# A nanobody against PhoU

Our target was PhoU, a phosphate transport regulatory protein from an unclassified Amycolatopsis. The site lay on its helices, where a run of acidic side chains sits beside a few hydrophobic and basic ones.

Here is the target sequence, possibly a single domain: MRTATSEQLARAAADLRRLARSTAAAMERASVALAEADAALADEIVADSVRLDREREELARKAPGLRAPAVTVLATIHALTELERMSLLALAVARAVQRCYPHPVLPHELTPDFVEMGRIAVWLAELTAGTGEVRSLISIEDDLDDLRRIVADVRNRCDGTAVADVVLLSRHYERFADHAVLLGRLMKSAVPRSQATGTAA

And here is the starting nanobody: QVKLEESGGGLVQAGGSLRLSCAASGSTFSNYTMGWFRQAPGKEREFVADIGGRNDFTYYADSVKGRFTIYRDNYKNTVYLQMNSLKPEDTAVYYCNASRRARGLNYWGQGTQVTVSS

Modelled complex:
Amino acid sequence: MRTATSEQLARAAADLRRLARSTAAAMERASVALAEADAALADEIVADSVRLDREREELARKAPGLRAPAVTVLATIHALTELERMSLLALAVARAVQRCYPHPVLPHELTPDFVEMGRIAVWLAELTAGTGEVRSLISIEDDLDDLRRIVADVRNRCDGTAVADVVLLSRHYERFADHAVLLGRLMKSAVPRSQATGTAA
Amino acid sequence: QVKLEESGGGLVQAGGSLRLSCAASGSTFSNYTMGWFRQAPGKEREFVADIGGRNDFTYYADSVKGRFTIYRDNYKNTVYLQMNSLKPEDTAVYYCNASRRARGLNYWGQGTQVTVSS
């Protein structure tokens, strides 16, 4: 019974990490679709979101029944909420590409800024999904500050109504990164020590 | 153009101490993750220690915890590695690293030799 409980917890932790990787990948693809005005890629992202939602919902149904410390169960449920919010932000980026097709969403002069914001946001999300890059976590605050500076620069260059959607999109990147940082903290509690490497000593 | 210059290496007996320095030029490094790596002959380069940019959090390889201390002086744009209780297996070329990995930026110094005799 204890072994079967440990296997359920290990599976839930693995599913959570897989969902985090898939969410980071969704944002990466959404950012590429935005920068390249690729509506076909945007269509794929929207279609894939249905499967990700289903998988996230299944783990959410299982999480209250996990035999684990209360802090672990609560962190798992909270992490799934953060992943949902991150997925909705990636989806919002993809839908902007669909709405503007065949025209680019981004002015050419702002495309490099969005490429850089995307790189940083995806990096932060991959840290939460990653396995073994723990020492990279020490740069999280600097990375988030870099993204926030770019968002502020975009806002300062976009003070007309014709670019209001571009400013909103830059805020989606900032919010995605904020959720990714919080998710990283929650993942530490949601992956208990007995499951971290399977060889606790 | 970013340049990193290591110094402070040398020959020391087991149980001794050395302090490595890495001076950075060409940019302000207060928000770079700074670190030390080492490479023994015939081996792959391995991580030794990192220190964060603005937050100064540190992370150490298990093999050096409690013996090595990384710290930085942002006024001098310099990172240090204090190495105590040195062992022969610490013998390697030590490389300074500066990175903003989310930005794809990564810079290396030329290396400084540390040799620990029995």

Numbering is sequential along each chain, with no antibody scheme. All structures and outcomes here are predictions, untested by experiment. Each trial was compared with the baseline, the best design up to that point.

## CDR2 and its surroundings

With R54P, the binder was predicted to bind far less avidly. Its Arg54 had formed salt bridges to the target's Asp142 and Asp145, and a backbone hydrogen bond to Asp142. No reliable pose emerged with proline, which lacks a backbone NH and may have distorted the loop.

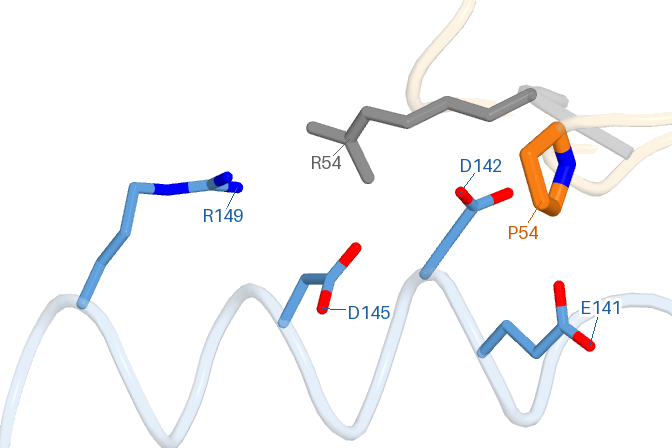
R54P on the earlier pose near Asp142 and Asp145, with the old side chain gray, the new one orange and target residues blue. These views use one predicted model apiece and draw its polar contacts as dashes; the description keeps to bonds found in a majority of the models.

For T33H, the model expected binding to fall sharply. Thr33 in CDR1 had only grazed the target's Ile138 and Ser139. The variant could not be placed with confidence; perhaps the ring needed more room.

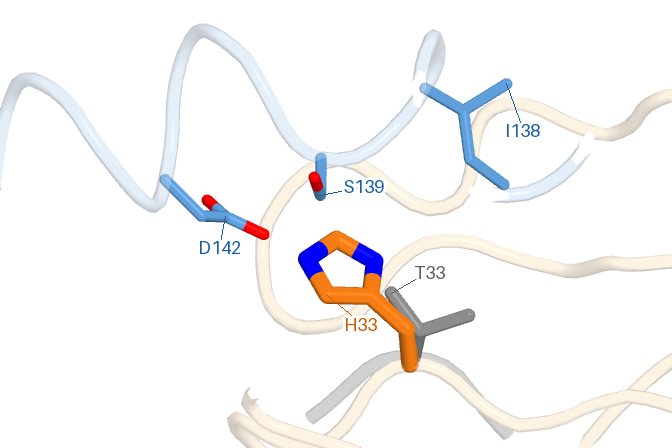
T33H beside the target's Ile138, Ser139 and Asp142.

The thing to know about Y59S is that it greatly weakened the predicted interaction. Tyr59 in CDR2 had rested against the target's Arg135, and serine left the pose uncertain. Aromatic rings make good partners for arginine, which may explain the loss.

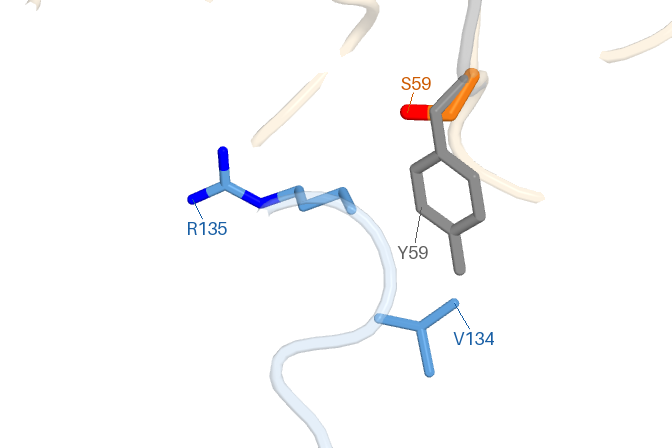
Y59S on the earlier pose, near the target's Val134 and Arg135.

## The loops facing the acidic patch

N31A+R100D+A102E came out strongly unfavorable in the prediction. In CDR1, Asn31 had made only glancing contact. In CDR3, Arg100 had paired with the target's Asp146, while Ala102 nestled against Ile120, Trp123 and Asp143. No dependable pose remained. Repulsion between acids was plausible, but no single replacement could be blamed.

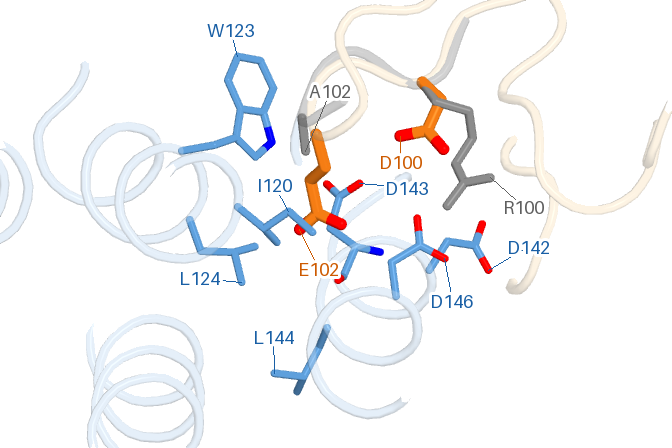
R100D and A102E on the earlier pose, near the target's Ile120, Trp123, Asp143 and Asp146.

If N31S was introduced, binding was expected to weaken. Asn31 had merely brushed the target's Asp142, Asp146 and Arg149, yet serine left the placement in doubt. Such faint contacts did not explain the result.

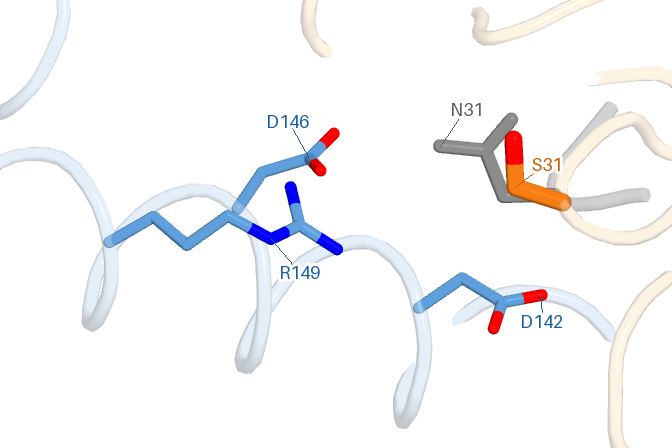
N31S near the target's Asp142, Asp146 and Arg149.

With G52F, predicted avidity dropped steeply. Gly52 in CDR2 had lain just within reach of the target's Ile138. The model found no convincing pose for phenylalanine, which was probably too bulky.

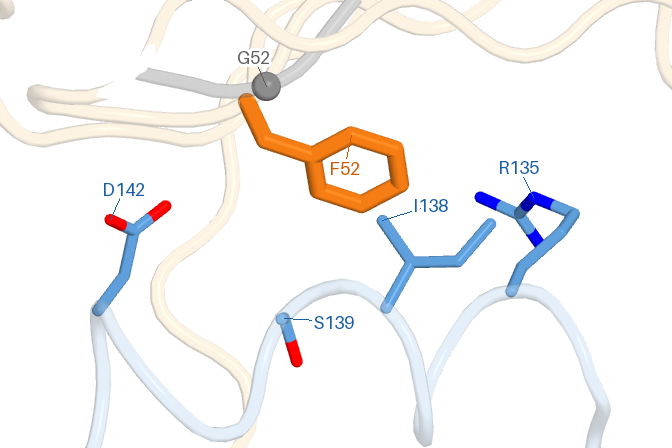
G52F among the target's Arg135, Ile138, Ser139 and Asp142.

For R100K, the model expected binding to rise. Lysine kept the salt bridge to the target's Asp146 and settled against that residue, without arginine's close approach to the positive Arg149. Less repulsion may have outweighed the salt bridges lost elsewhere, from the binder's Arg54 to Asp142 and its Arg103 to Asp146. This became the baseline.

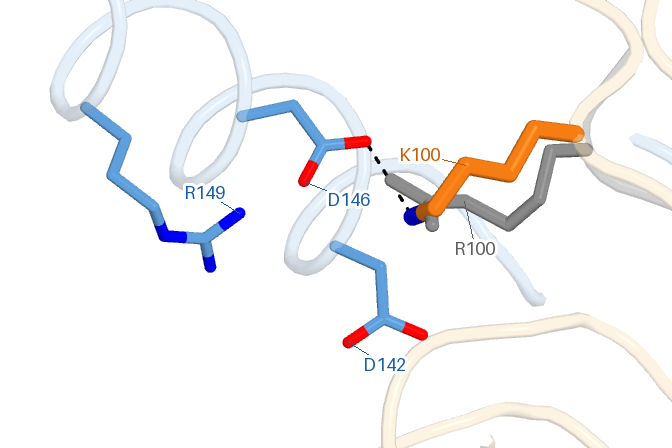
R100K beside the target's Asp142, Asp146 and Arg149.

The thing about R54K is that it left the predicted interaction about the same. Lysine retained the backbone hydrogen bond to the target's Asp142 and the salt bridge to Asp145, giving up only the packing against Asp142. The baseline kept arginine.

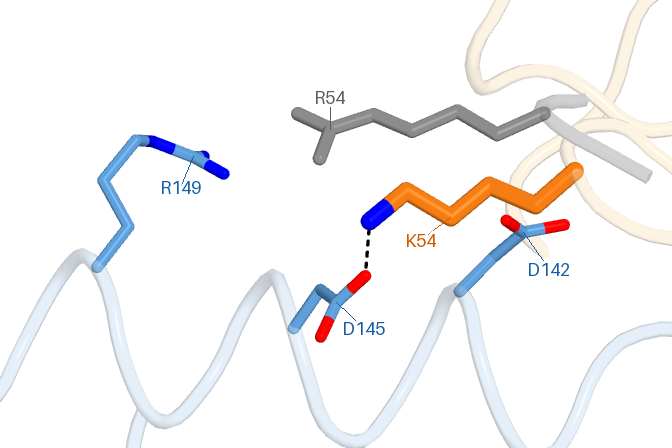
R54K beside the target's Asp142, Asp145 and Arg149.

R54F+N55S+T58R, all in CDR2, was computed to be highly unfavorable. Arg54 had gripped the target's Asp142 and Asp145, Asn55 had hydrogen-bonded to the backbone of Ile138, and Thr58 had no steady partner. The binder now docked differently, with Phe54 against Trp123 and the other new residues skimming the surface around Arg119. The individual effects could not be separated.

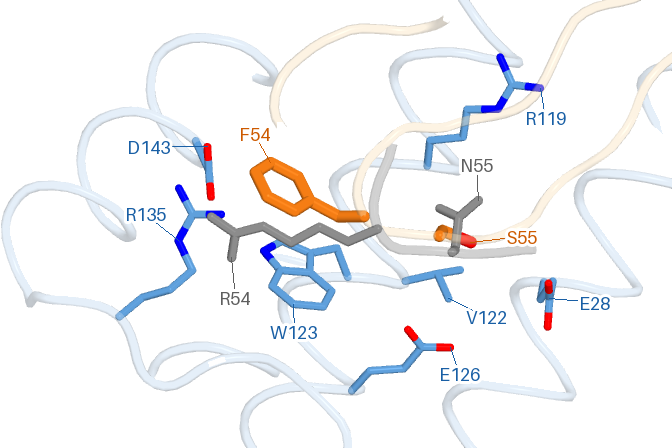
R54F and N55S, with the old binder laid onto the new pose, near the target's Arg119, Val122, Trp123 and Glu126.

## CDR3 and the flanks of the site

If A102K was introduced, binding was predicted to weaken greatly. Alanine had fitted against the target's Ile120, Trp123 and Asp143, whereas lysine yielded no trustworthy pose. Both lysine and the earlier glutamate are long, so size may have mattered more than the sign of the charge.

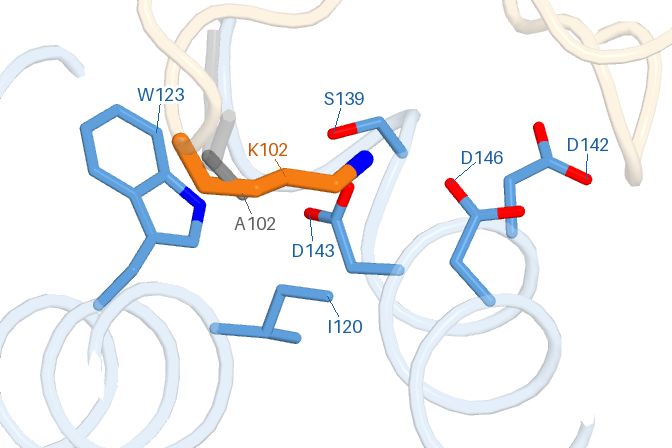
A102K on the earlier pose, near the target's Ile120, Trp123 and Asp143.

With Y59P, the binder was expected to hold the target less avidly. Proline touched the target's Ile138 but lost tyrosine's contact with Arg135. As with serine, the missing ring was a likely cause.

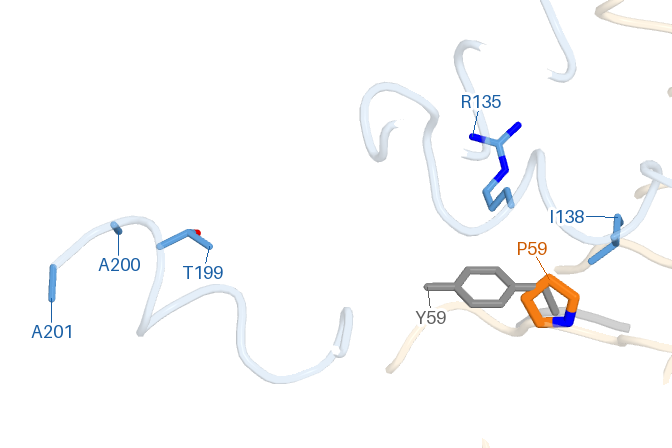
Y59P near the target's Arg135 and Ile138.

For N31F+G52T+R103L, the model expected a steep fall in binding. In this baseline, Asn31 hydrogen-bonded to the target's Asp146, and Gly52 lightly touched Ile138 and Asp142. Arg103 in CDR3 paired with Glu116, lay against Ile120 and made a backbone hydrogen bond to Arg119. The variant had no secure pose; losing polar side chains may have contributed.

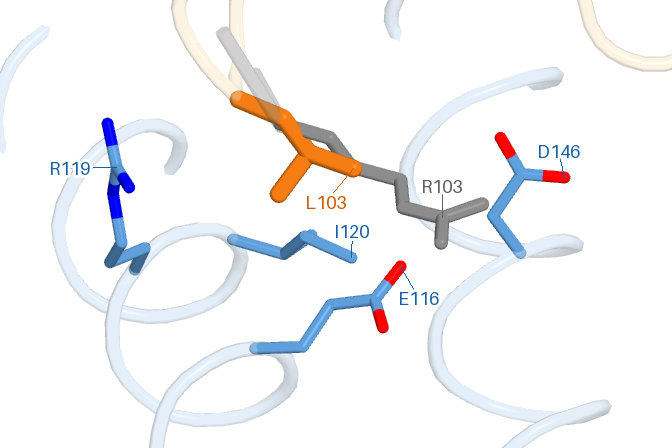
R103L near the target's Glu116, Arg119, Ile120 and Asp146.

What to remember about R101W is that it weakened the modelled interaction. Arg101 in CDR3 had met the target's Trp123, paired with Glu133 and hydrogen-bonded to Ser136, despite sitting near the positive Arg135. Tryptophan spread across Trp123, Arg135, Ser136 and Ser139, but that packing apparently could not repay the lost polar bonds.

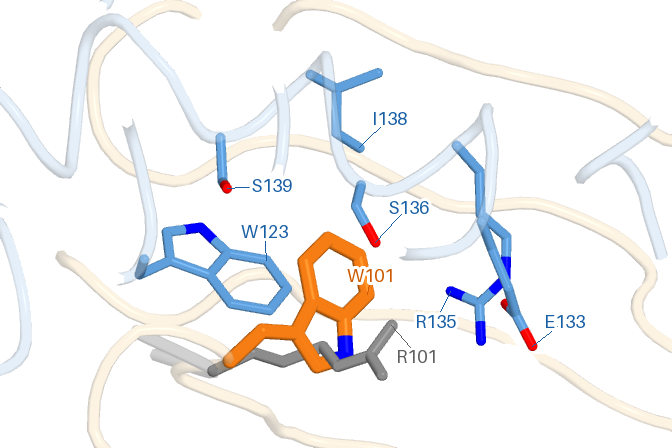
R101W among the target's Trp123, Glu133, Arg135, Ser136 and Ser139.

## The loops around Ile138 and Asp142

N55V was unfavorable, by the model's estimate. The binder's Asn55 had hydrogen-bonded to the backbone of the target's Ile138. Valine's side chain cannot do that, and it found no lasting contact, which probably explained the decline.

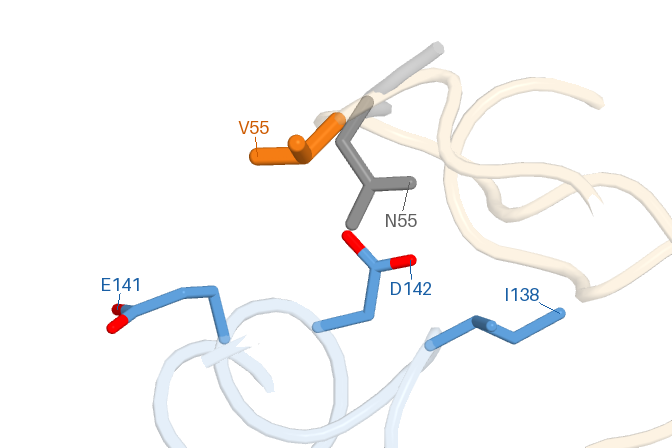
N55V near the target's Ile138, Glu141 and Asp142.

If I51Y+G52T+G53E was introduced into CDR2, binding was expected to weaken sharply. Thr52 fitted against the target's Ile138 and Ser139, but Tyr51 lost isoleucine's faint contact with Ile138, and Glu53 lost glycine's backbone hydrogen bond to Asp142. The binder's Arg54 also traded its backbone bond to Asp142 for a salt bridge. Together, this suggested that the loop's backbone grip mattered.

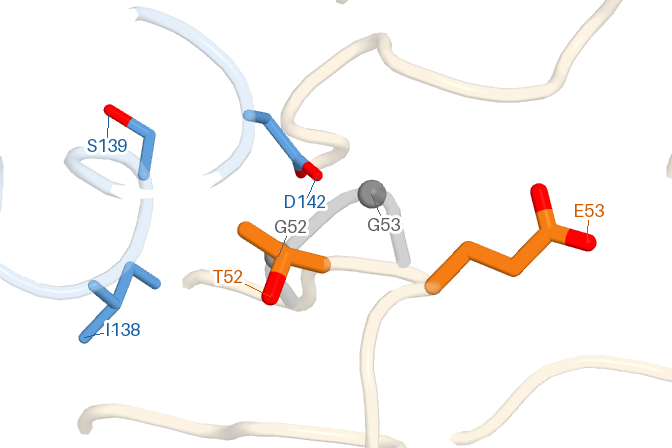
G52T and G53E near the target's Ile138, Ser139 and Asp142.

With N31H+R54I+F57L, the binder was predicted to bind more avidly. His31 exchanged asparagine's hydrogen bond to the target's Asp146 for one to Asp145, and leaned on Arg149. Ile54 gave up the salt bridge but lay against Glu141 and Asp145, keeping the backbone bond to Asp142. Leu57 covered Ile138, as phenylalanine had.

Elsewhere, the binder's Thr33 gained a hydrogen bond to Asp142 and contact with Ser139, its Arg101 shifted from Trp123 to Ser139, and its Arg103 lost the bridge to Glu116. No replacement could take sole credit, and all three entered the baseline.

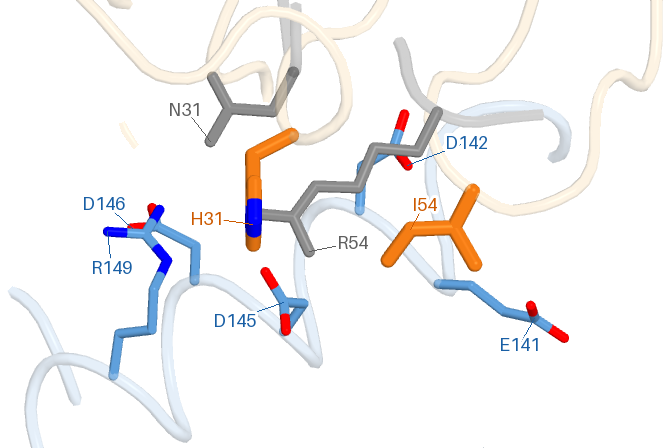
R54I and N31H beside the target's Glu141, Asp142, Asp145, Asp146 and Arg149.

For G52S, the model expected binding to rise. Where glycine had hardly reached the target, serine sat against Ile138 and hydrogen-bonded to Asp142. Its small hydroxyl side chain seemed to suit a space too tight for phenylalanine; threonine had appeared only alongside other replacements. Serine was carried forward.

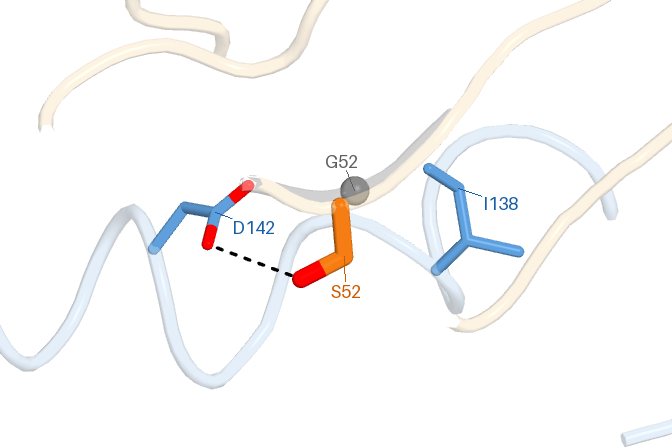
G52S beside the target's Ile138 and Asp142.

## The whole interface

The best design combined N31H+G52S+R54I+F57L+R100K. It had a confidently modelled interface and was predicted to bind far better than the starting nanobody.

Its sequence was: QVKLEESGGGLVQAGGSLRLSCAASGSTFSHYTMGWFRQAPGKEREFVADISGINDLTYYADSVKGRFTIYRDNYKNTVYLQMNSLKPEDTAVYYCNASKRARGLNYWGQGTQVTVSS

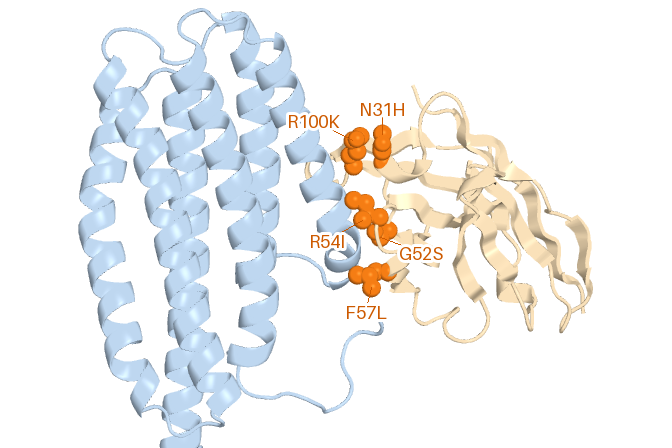
The final complex, with the target pale blue, the binder pale orange and side chains that differ from the start as orange spheres.

So what does this target want? The predictions favored surrounding its Asp142 with hydrogen bonds, from small hydroxyl side chains at binder positions 33 and 52 and from the backbone at 53 and 54. Position 54 did not require a charge, since isoleucine served there in combination with His31 and Leu57. In the final model, those two met the target's Arg149 and Ile138, respectively.

The target's Arg135 was held by the binder's aromatic Phe47 and Tyr59 and its acidic Asp50. In CDR3, the predictions favored lysine at 100 facing Asp146, arginine at 101, and a small alanine at 102 against Ile120 and Trp123, with Arg103 also reaching Asp146.

They argued against bulky rings at 33 and 52, proline at 54, long charged side chains at 102, and giving up Asn55, Tyr59 or Arg101 for the alternatives tried. More tentatively, they discouraged adding acids opposite this already acidic surface.